# Minibinder variants against a staphylococcal LysR family protein

The target is a LysR family transcriptional regulator substrate-binding protein from Staphylococcus.

Target sequence: MCYEYWFDEPFELVFSKNHPLAQSETINLNDLQQQHFYLLEPPGDTFDFKKNQIDPKQMDLSYVKDRESIMNFIATSDNVAICPQSYMKKVNSDIYPHIQLPNASRTIGIYAKKQYHIDNFFNILQISK

Starting binder: MDIIPEGDGVAKKVYIDENDRLKFLNSKGRVLLSIDVSDLSKEEKEELVDNSDELDIKSEVKS

Structure prediction before any mutation:
């Protein structure tokens, strides 16, 4: 099995414009531990709380089936979400301020039995750029 | 071309939708990756889909 790394994508902490965090430029671990989080049901956004030194057993979490419901839930509350940075391209940042989480990212990679299929995938897509 | 990873897991199902976006879906039908391929020719799109059937695209939390 061949593997090729493609890119990393940071995660964003997302909240309403009326959230107390909207007055802050940065976020720390204590702020994170005090929040109620809405997350996608697995397989969802793979955010590893342990690698960010946050105890998931101490976190206040709700799992939700779709991202649009998550965004509706946080829009009128003091609750937060974790979203991949690419999703934030689809939302209005005036309604949903967000702060990039430090040291929190995911990797997009490509697996195939033959390296040729990975190489061909990148070659075709470079033409479309 | 823009690349929009919308979820996590392993994507095995692939197709190009009516908006010329190449989509990779996980086992629950959630889109993990969406790529604008509107600049590709018809032949290039067909080759891309055929080739992509041989791929697994995976999102993983960075260790």
């Amino acid at each position: 099995m061949c593997y090729e790394y493609w890119f990393d994508e940071p995660f964003e902490l997302v909240f309403s414009k009326n959230h107390p965090l909207a007055q802050s430029e940065t976020i720390n671990l204590n702020d994170l531990q005090q929040q109620h989080f809405y997350l996608l049901e697995p397989p969802g956004d793979t955010f590893d709380f342990k690698k960010n030194q946050i105890d998931p057993k101490q976190m206040d979490l709700s799992y939700v089936k779709d991202r649009e419901s998550i965004m509706n839930f946080i829009a009128t509350s003091d609750n937060v979400a974790i979203c991949p940075q690419s999703y934030m391209k689809k939302v209005n940042s005036d309604i949903y301020p967000h702060i990039q989480l430090p040291n929190a990212s995911r990797t997009i990679g490509i697996y195939a039995k033959k390296q040729y299929h990975i190489d061909n995938f990148f070659n075709i897509l470079q033409i479309s750029k | 071309m823009d690349i929009i990873p919308e979820g996590d897991g392993v994507a095995k199902k692939v197709y190009i939708d009516e908006n010329d976006r190449l989509k990779f879906l996980n086992s629950k039908g959630r889109v993990l990756l969406s790529i604008d391929v509107s600049d590709l020719s018809k032949e290039e799109k067909e080759e891309l889909v055929d080739n992509s059937d041989e791929l697994d695209i995976k999102s993983e939390v960075k260790s």

All structures and effects described here are model predictions, and none has been checked by experiment.

Variant 1. With p.Leu48Phe + p.Asn51His in the binder's helix, predicted affinity is essentially unchanged. Like leucine, Phe48 rests against the target's helical Phe121, Ile124 and Leu125, so this greasy patch seems to have room for a ring. His51 gives up the asparagine's hydrogen bonds to target His117 and Asn120. The starting design remains the incumbent, the best so far and the parent of the next variant.

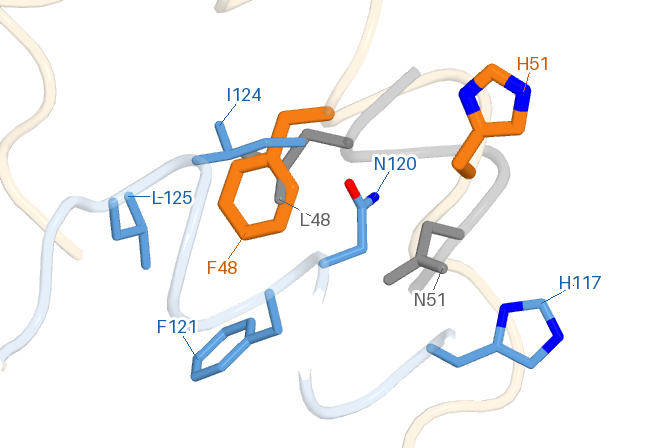
Binder p.Leu48Phe + p.Asn51His, old side chains in gray and new in orange, with target His117, Asn120, Phe121, Ile124 and Leu125 in blue. Dashes in these pictures mark polar contacts in a single prediction; the text counts only contacts that most of the models share.

Variant 2. The pair p.Glu47Lys + p.Glu54Tyr leaves predicted binding about level. In the binder's helix, Lys47 loses the hydrogen bond to target Asn120 and only grazes Ile124. In the fifth strand, Tyr54 lies against target His117 as glutamate did. Neither acid appears essential, and the incumbent stays.

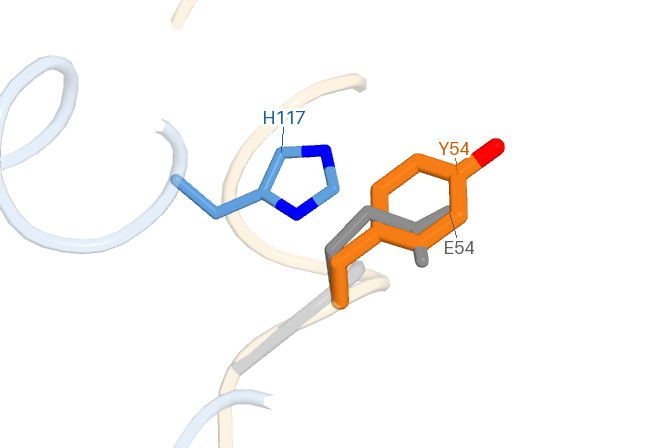
Binder p.Glu54Tyr beside target His117.

Variant 3. By the model, p.Pro5Met + p.Asp8Tyr + p.Asp56Glu is about as likely to bind as the incumbent, which is retained. Met5, in the first strand, shifts its side-chain contacts from target Phe7, Glu9 and Ser86 to Arg106 and Ile108. The loop residue Tyr8 loses a salt bridge to target Arg106 and hydrogen bonds to Gly44 and Thr46, but also removes a negative charge near Asp45, so the effects may cancel. Glu56 preserves the fifth strand's backbone pairing with target Tyr111.

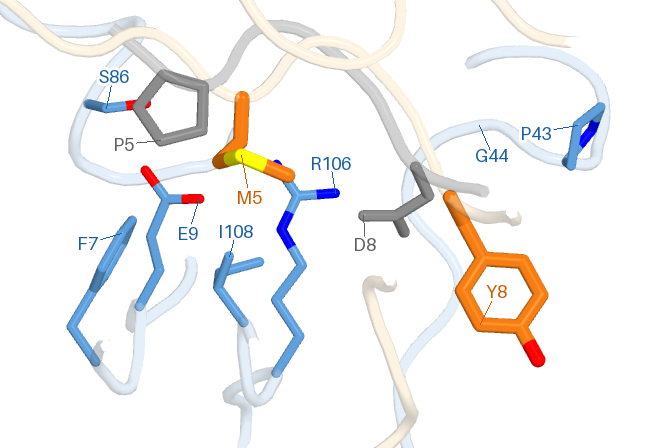
Binder p.Pro5Met + p.Asp8Tyr with target Phe7, Glu9, Pro43, Gly44, Ser86, Arg106 and Ile108.

Variant 4. For p.Asp39Asn + p.Glu47Gln + p.Ile57His, predicted affinity decreases sharply, and the model cannot place the binder reliably. The loop residue Asp39 had no stable target contact, and position 47 has already tolerated lysine. Suspicion falls on Ile57 in the fifth strand, which lightly touched target Trp6, Ile108, Ile110 and Phe121. A polar ring may fit poorly in those hydrophobic surroundings, though the mutation is not tested alone. The variant is discarded.

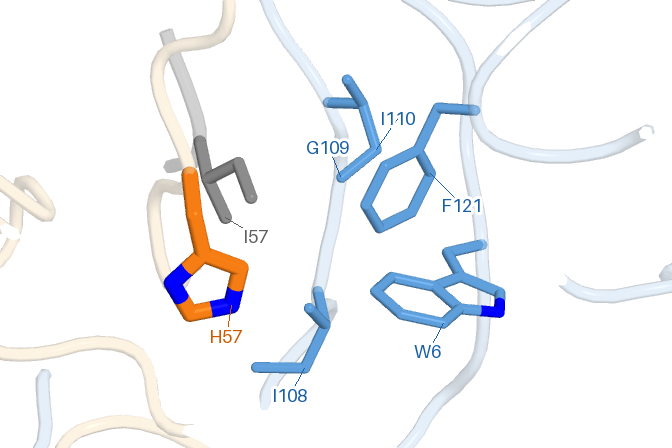
Binder p.Ile57His with target Trp6, Ile108, Gly109, Ile110 and Phe121.

Variant 5. Predicted affinity holds steady with p.Glu6Asn + p.Leu33Tyr. In the loop, Asn6 forfeits a salt bridge to target Lys90 and a backbone hydrogen bond to Arg67. In the fourth strand, Tyr33 leaves target Trp6 and just reaches Ile108, while binder Met1 picks up Trp6. The lost contacts seem dispensable or replaceable, and the incumbent stands.

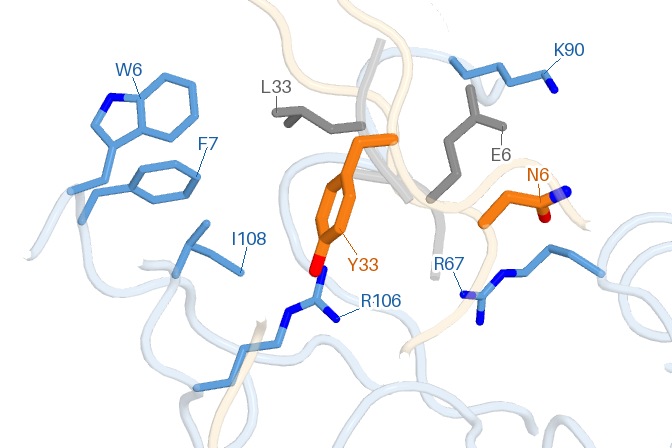
Binder p.Glu6Asn + p.Leu33Tyr with target Trp6, Phe7, Arg67, Lys90, Arg106 and Ile108.

Variant 6. With p.Leu48His + p.Lys58Tyr + p.Ser63Glu, predicted binding is weaker. His48 keeps target Phe121 and Ile124 but loses Leu125. Since phenylalanine was tolerated here, polarity is a likelier problem than bulk. Tyr58, in the fifth strand, retains lysine's contacts with target Gly109 and Tyr111, although that does not rule out a cost. The terminal Glu63 gains a salt bridge to target Lys51, but the set is dropped.

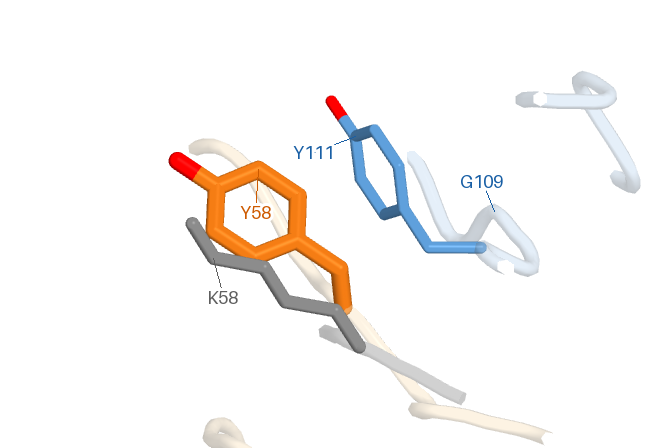
Binder p.Lys58Tyr with target Gly109 and Tyr111.

Variant 7. The combination p.Glu47Asp + p.Ser52Arg + p.Lys62Leu is far less likely to bind, by the model, and is rejected. Asp47 keeps glutamate's contacts, and the helical Arg52 loses only a faint touch on target Phe121. The clearest change is near the binder's C-terminus, where Lys62 formed a salt bridge with target Asp8 and paired with the Ser105 backbone. Leu62 does neither and leans on target Thr107, plausibly unfastening this end of the strand.

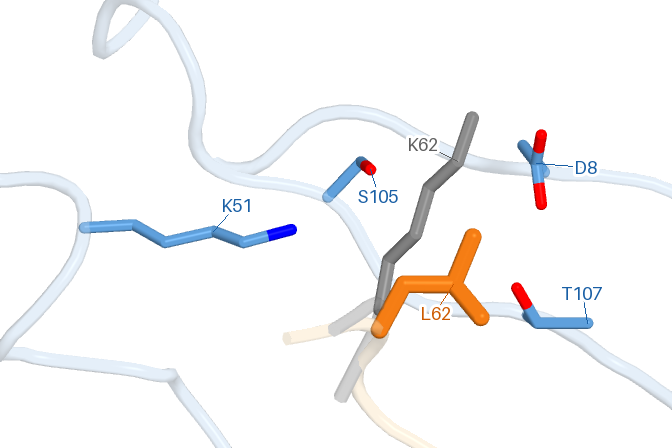
Binder p.Lys62Leu with target Asp8, Lys51, Ser105 and Thr107.

Variant 8. Predicted affinity is much lower for p.Leu40Asn + p.Leu55Lys, and no dependable binding arrangement emerges. The binder's loop residue Leu40 touched target Ile124, while Leu55 in the fifth strand nestled among target Ile110, His117, Ile118 and Phe121. Burying a charge there should be costly, but either loss of a leucine could contribute. The incumbent keeps both.

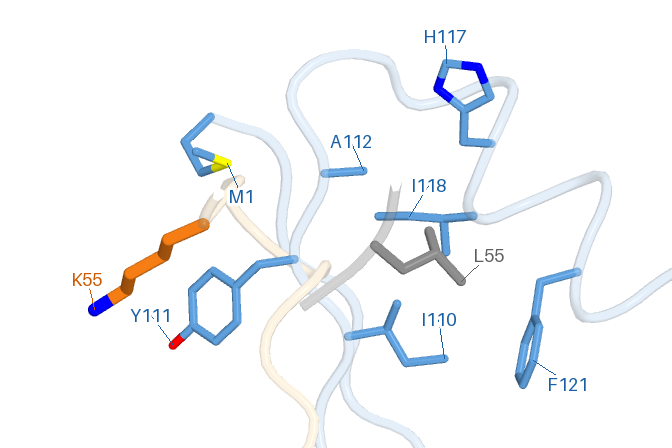
Binder p.Leu55Lys, with the variant superposed on the earlier design's pose, near target Ile110, His117, Ile118 and Phe121.

Variant 9. Introducing p.Glu44Asp + p.Glu54Lys makes little difference to predicted binding. The binder's helical Asp44 skims target Ile124 as glutamate did, and Lys54 still lies against target His117. Position 54 has now accepted both a ring and a reversed charge, suggesting a forgiving edge site. Neither mutation is carried forward.

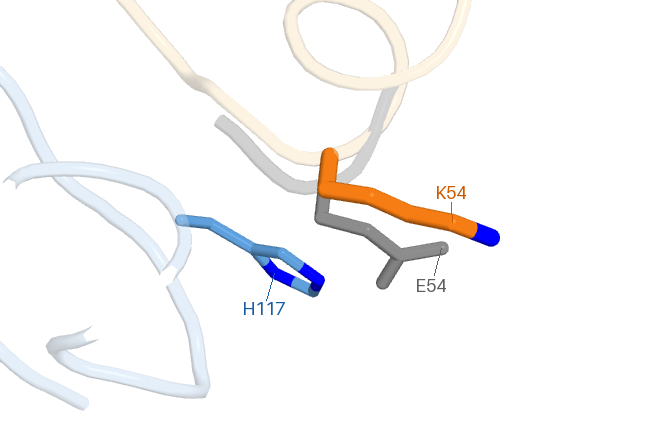
Binder p.Glu54Lys beside target His117.

Variant 10. For p.Ile3Met + p.Glu47Leu, predicted affinity is again similar to the incumbent's. Met3, in the first strand, loses isoleucine's hold on target Trp6 and Phe7. Leu47 cannot hydrogen bond to target Asn120 and makes little contact with Ile124. The contacts do not explain why these losses cost so little, and the incumbent is unchanged.

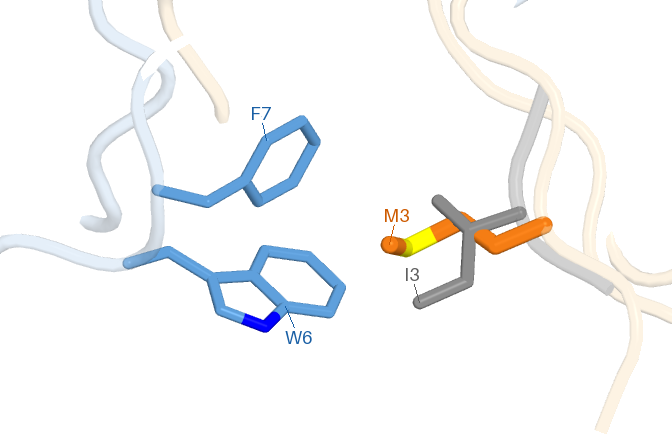
Binder p.Ile3Met with target Trp6 and Phe7.

Variant 11. With p.Ile4Glu + p.Pro5Ala + p.Asp56Ile, predicted affinity increases. In the first strand, Ile4 only brushed target Ser86 and Lys90, whereas Glu4 forms a salt bridge with that lysine. Ala5 sheds proline's side-chain contacts but keeps the backbone hydrogen bonds to target Ser86 and Arg106. Ile56 maintains the pairing with target Tyr111, and its branched side chain generally favors a strand more than aspartate does. Charge matching and strand stability may both help. All three mutations enter the new incumbent.

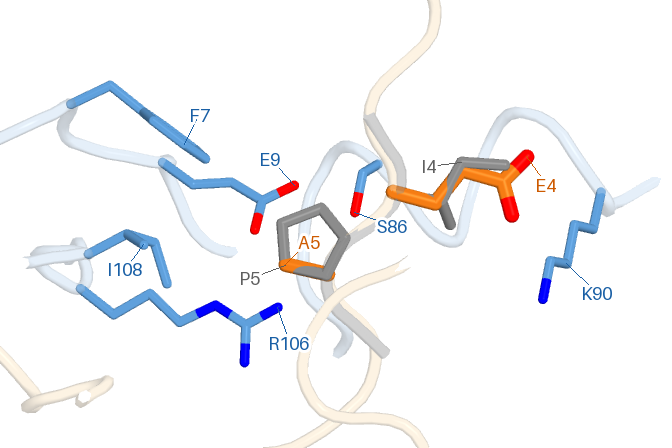
Binder p.Ile4Glu + p.Pro5Ala with target Phe7, Glu9, Ser86, Lys90, Arg106 and Ile108.

Variant 12. Predicted binding is neither stronger nor weaker with p.Ala5Pro + p.Ser52Arg + p.Glu54Ala, so the incumbent stays. The binder's N-terminal segment appears to move: Pro5 exchanges its bonds to target Ser86 and Arg106 for contact with Tyr111, and binder Met1 and Ile3 lose their partners. Ala54 still meets target His117. Arg52 again has no stable target contact, and its tolerance here makes it an unlikely sole cause of the decline in variant 7.

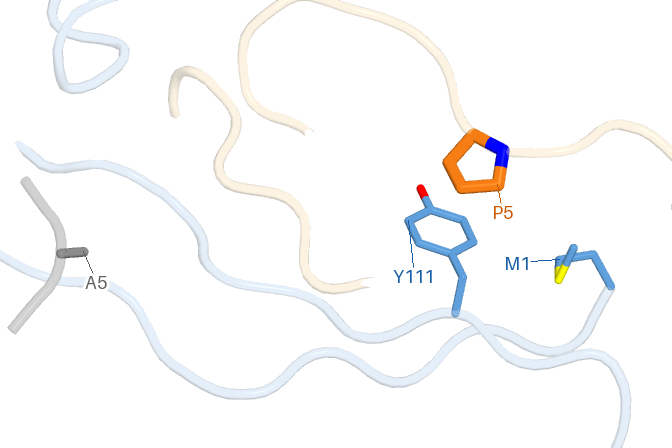
Binder p.Ala5Pro, with the old binder superposed on the new pose, near target Met1 and Tyr111.

Variant 13. Under p.Leu40Val + p.Ser59Val, predicted affinity decreases steeply, and the pair is discarded. Binder Val40 retains just a light touch on target Ile124. In the fifth strand, Val59 presses on target Arg106 and Ile108, which serine only skirted. Elsewhere, binder Asp8 loses its salt bridge to target Arg106, and binder Lys28 and Asn51 lose hydrogen bonds. Valine may crowd the strand interface, or shortening Leu40 may loosen the binder's own core.

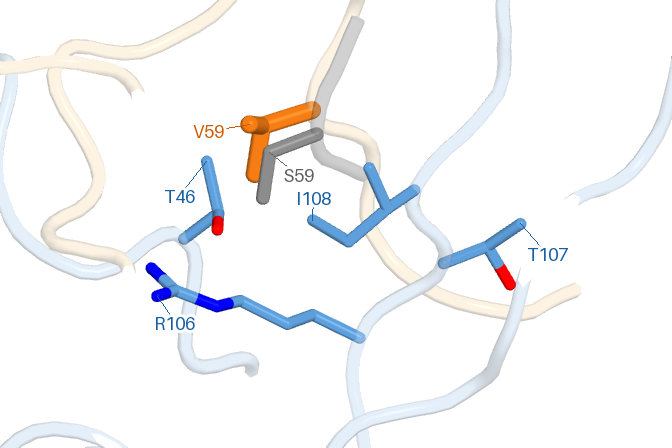
Binder p.Ser59Val with target Thr46, Arg106, Thr107 and Ile108.

Variant 14. Predicted binding is stronger with p.Ala5Val + p.Val61Pro. Val5 adds side-chain contact with target Arg106 and Ile108, keeping the backbone bond to Arg106 but not Ser86. Pro61 stays against target Thr46 and Asp48 and trades Phe47 for Lys51, and its ring may steady the end of the fifth strand. Binder Asp2 gains a salt bridge to target Lys90 as Glu6 loses its own, and binder Gly7 pairs with target Gly44. Their shares of the gain cannot be separated, and both mutations join the incumbent.

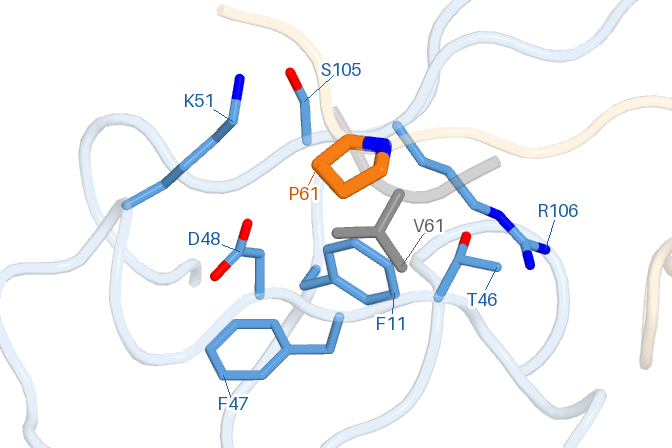
Binder p.Val61Pro with target Phe11, Thr46, Phe47, Asp48, Lys51, Ser105 and Arg106.

Variant 15. The model makes p.Glu44Val + p.Lys58Glu + p.Glu60Phe less likely to bind. Binder Val44 has less contact with target Ile124 than glutamate now has. Glu58 gains a hydrogen bond to target Tyr111 but loses Tyr3, which the incumbent's lysine reaches. Phe60, also in the fifth strand, adds side-chain contact with target Thr107. Backbone pairing survives at both strand positions, so side-chain fit may be responsible. The incumbent stands.

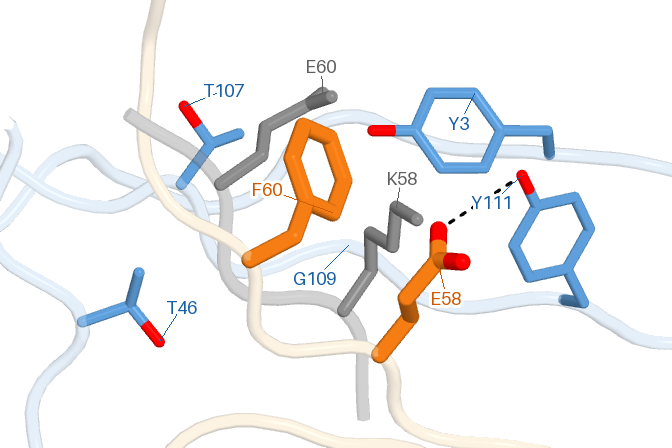
Binder p.Lys58Glu + p.Glu60Phe with target Tyr3, Thr46, Thr107, Gly109 and Tyr111.

Variant 16. With p.Ile3Met + p.Arg30Glu + p.Leu48Ile, predicted affinity is far lower. Met3 and Ile48 keep their predecessors' target partners, although a branched isoleucine may suit the helix less well. Binder Arg30, in a loop, hydrogen bonded to the backbone of target Glu41 and Pro42 and lay against Pro43, and Glu30 loses all of this. Glutamate cannot donate to backbone carbonyls and may be repelled by this acidic loop, making it the leading suspect. The set is rejected.

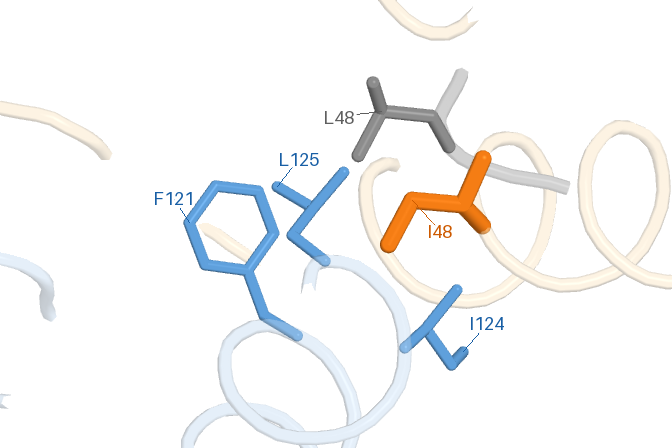
Binder p.Leu48Ile with target Phe121, Ile124 and Leu125.

Variant 17. Predicted affinity decreases for p.Phe24Tyr + p.Leu55Phe + p.Ile56Gln, leaving the incumbent in place. Tyr24, in the third strand, largely loses contact with target Phe121, perhaps because its hydroxyl suits that nonpolar site poorly. Phe55 meets target Ile110 and Phe121 as leucine did, but with more bulk. Gln56 keeps the backbone pairing with target Tyr111 while losing the side-chain contact that isoleucine now makes there.

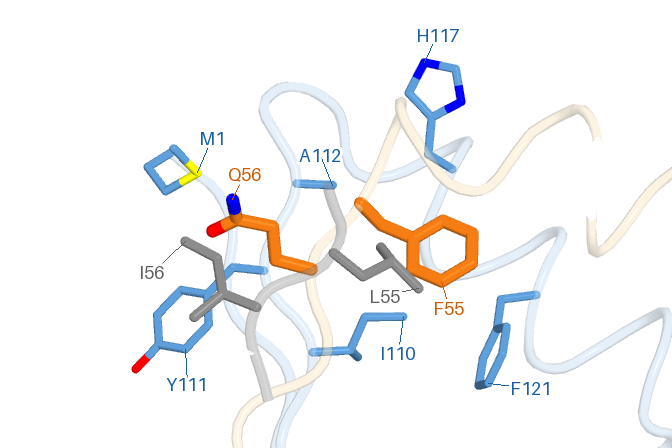
Binder p.Leu55Phe + p.Ile56Gln with target Ile110, Tyr111, His117 and Phe121.

Variant 18. The pair p.Glu6Tyr + p.Lys58Leu gives weaker predicted binding and is not kept. Tyr6 turns to target Arg67, abandoning contact with target Leu40 and backbone pairing with Gly44, and binder Gly7 loses its Gly44 bond too. Leu58 holds target Gly109 and Tyr111 but no longer reaches Tyr3. Either the rearranged loop or the shorter side chain could account for the decline.

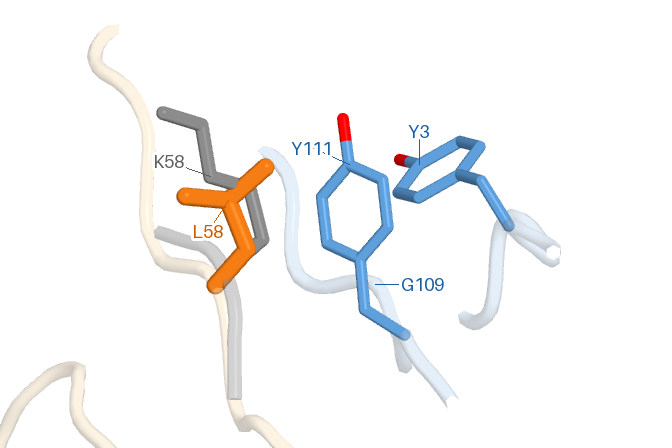
Binder p.Lys58Leu with target Tyr3, Gly109 and Tyr111.

Variant 19. For p.Leu55Phe + p.Lys58Ala + p.Ser59Val, predicted affinity is lower than the incumbent's. Phe55 keeps leucine's partners, while Ala58 loses target Tyr3. Val59 again contacts target Arg106 and Ile108, here at the expense of serine's hydrogen bond to Thr46. Each position has appeared in earlier declines, so none can be singled out, and the variant is dropped.

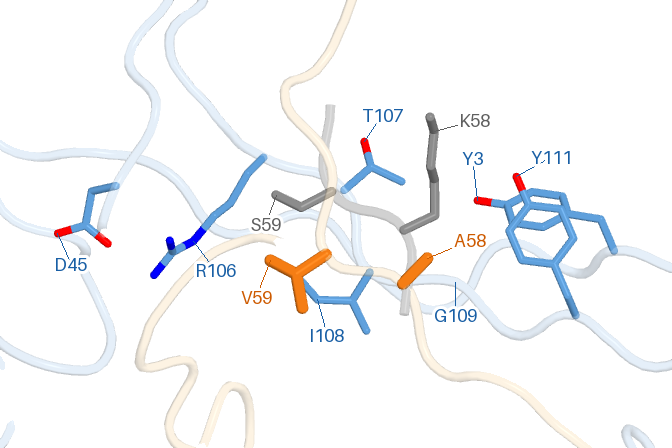
Binder p.Lys58Ala + p.Ser59Val with target Tyr3, Arg106, Ile108, Gly109 and Tyr111.

The best design overall is variant 14, which differs from the start by p.Ile4Glu + p.Pro5Val + p.Asp56Ile + p.Val61Pro. Its predicted affinity is much higher than the starting binder's, and the model is confident in its interface.

Final binder: MDIEVEGDGVAKKVYIDENDRLKFLNSKGRVLLSIDVSDLSKEEKEELVDNSDELIIKSEPKS

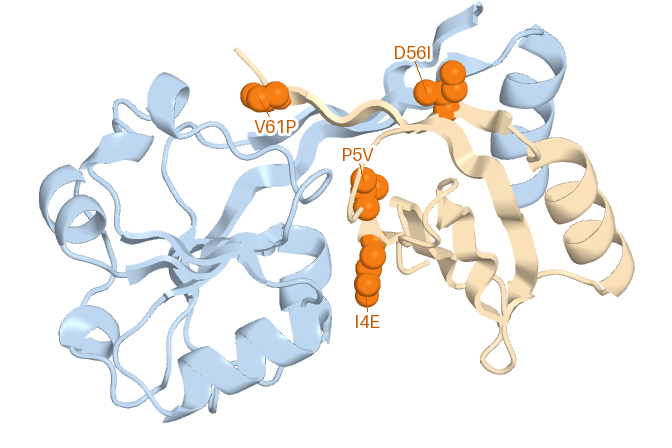
The final complex, with the target in pale blue, the binder in pale orange and side chains that differ from the start as orange spheres.

The predictions favor a binder that pairs its backbone with the target's strand, using binder positions 56, 58, 60 and 62 against target Tyr111, Gly109, Thr107 and Ser105. Along it, they favor isoleucine at 56, a long lysine at 58 reaching target Tyr3, a small polar serine at 59 and proline at 61 by target Thr46, and lysine at 62 opposite target Asp8. Beside this strand, the target's Ile110, Phe121, Ile124 and Leu125 are best covered by nonpolar side chains, chiefly binder Phe24, Ile35, Leu48 and Leu55, with Leu40 and Ile57 worth preserving nearby. At the margins, the preferred design places acids at binder positions 2 and 4 near target Lys90, valine at 5 against target Arg106 and Ile108, and Arg30 against the backbone of target Glu41 and Pro42. Binder position 54 appears permissive, as does 47 to a lesser degree.

The predictions disfavor variants that bring polar or charged groups into the hydrophobic patch, enlarge binder Leu55, put valine at 59, or replace binder Arg30, Leu40, Lys58 or Lys62. Because every variant combines mutations, these preferences are inferences from shared outcomes.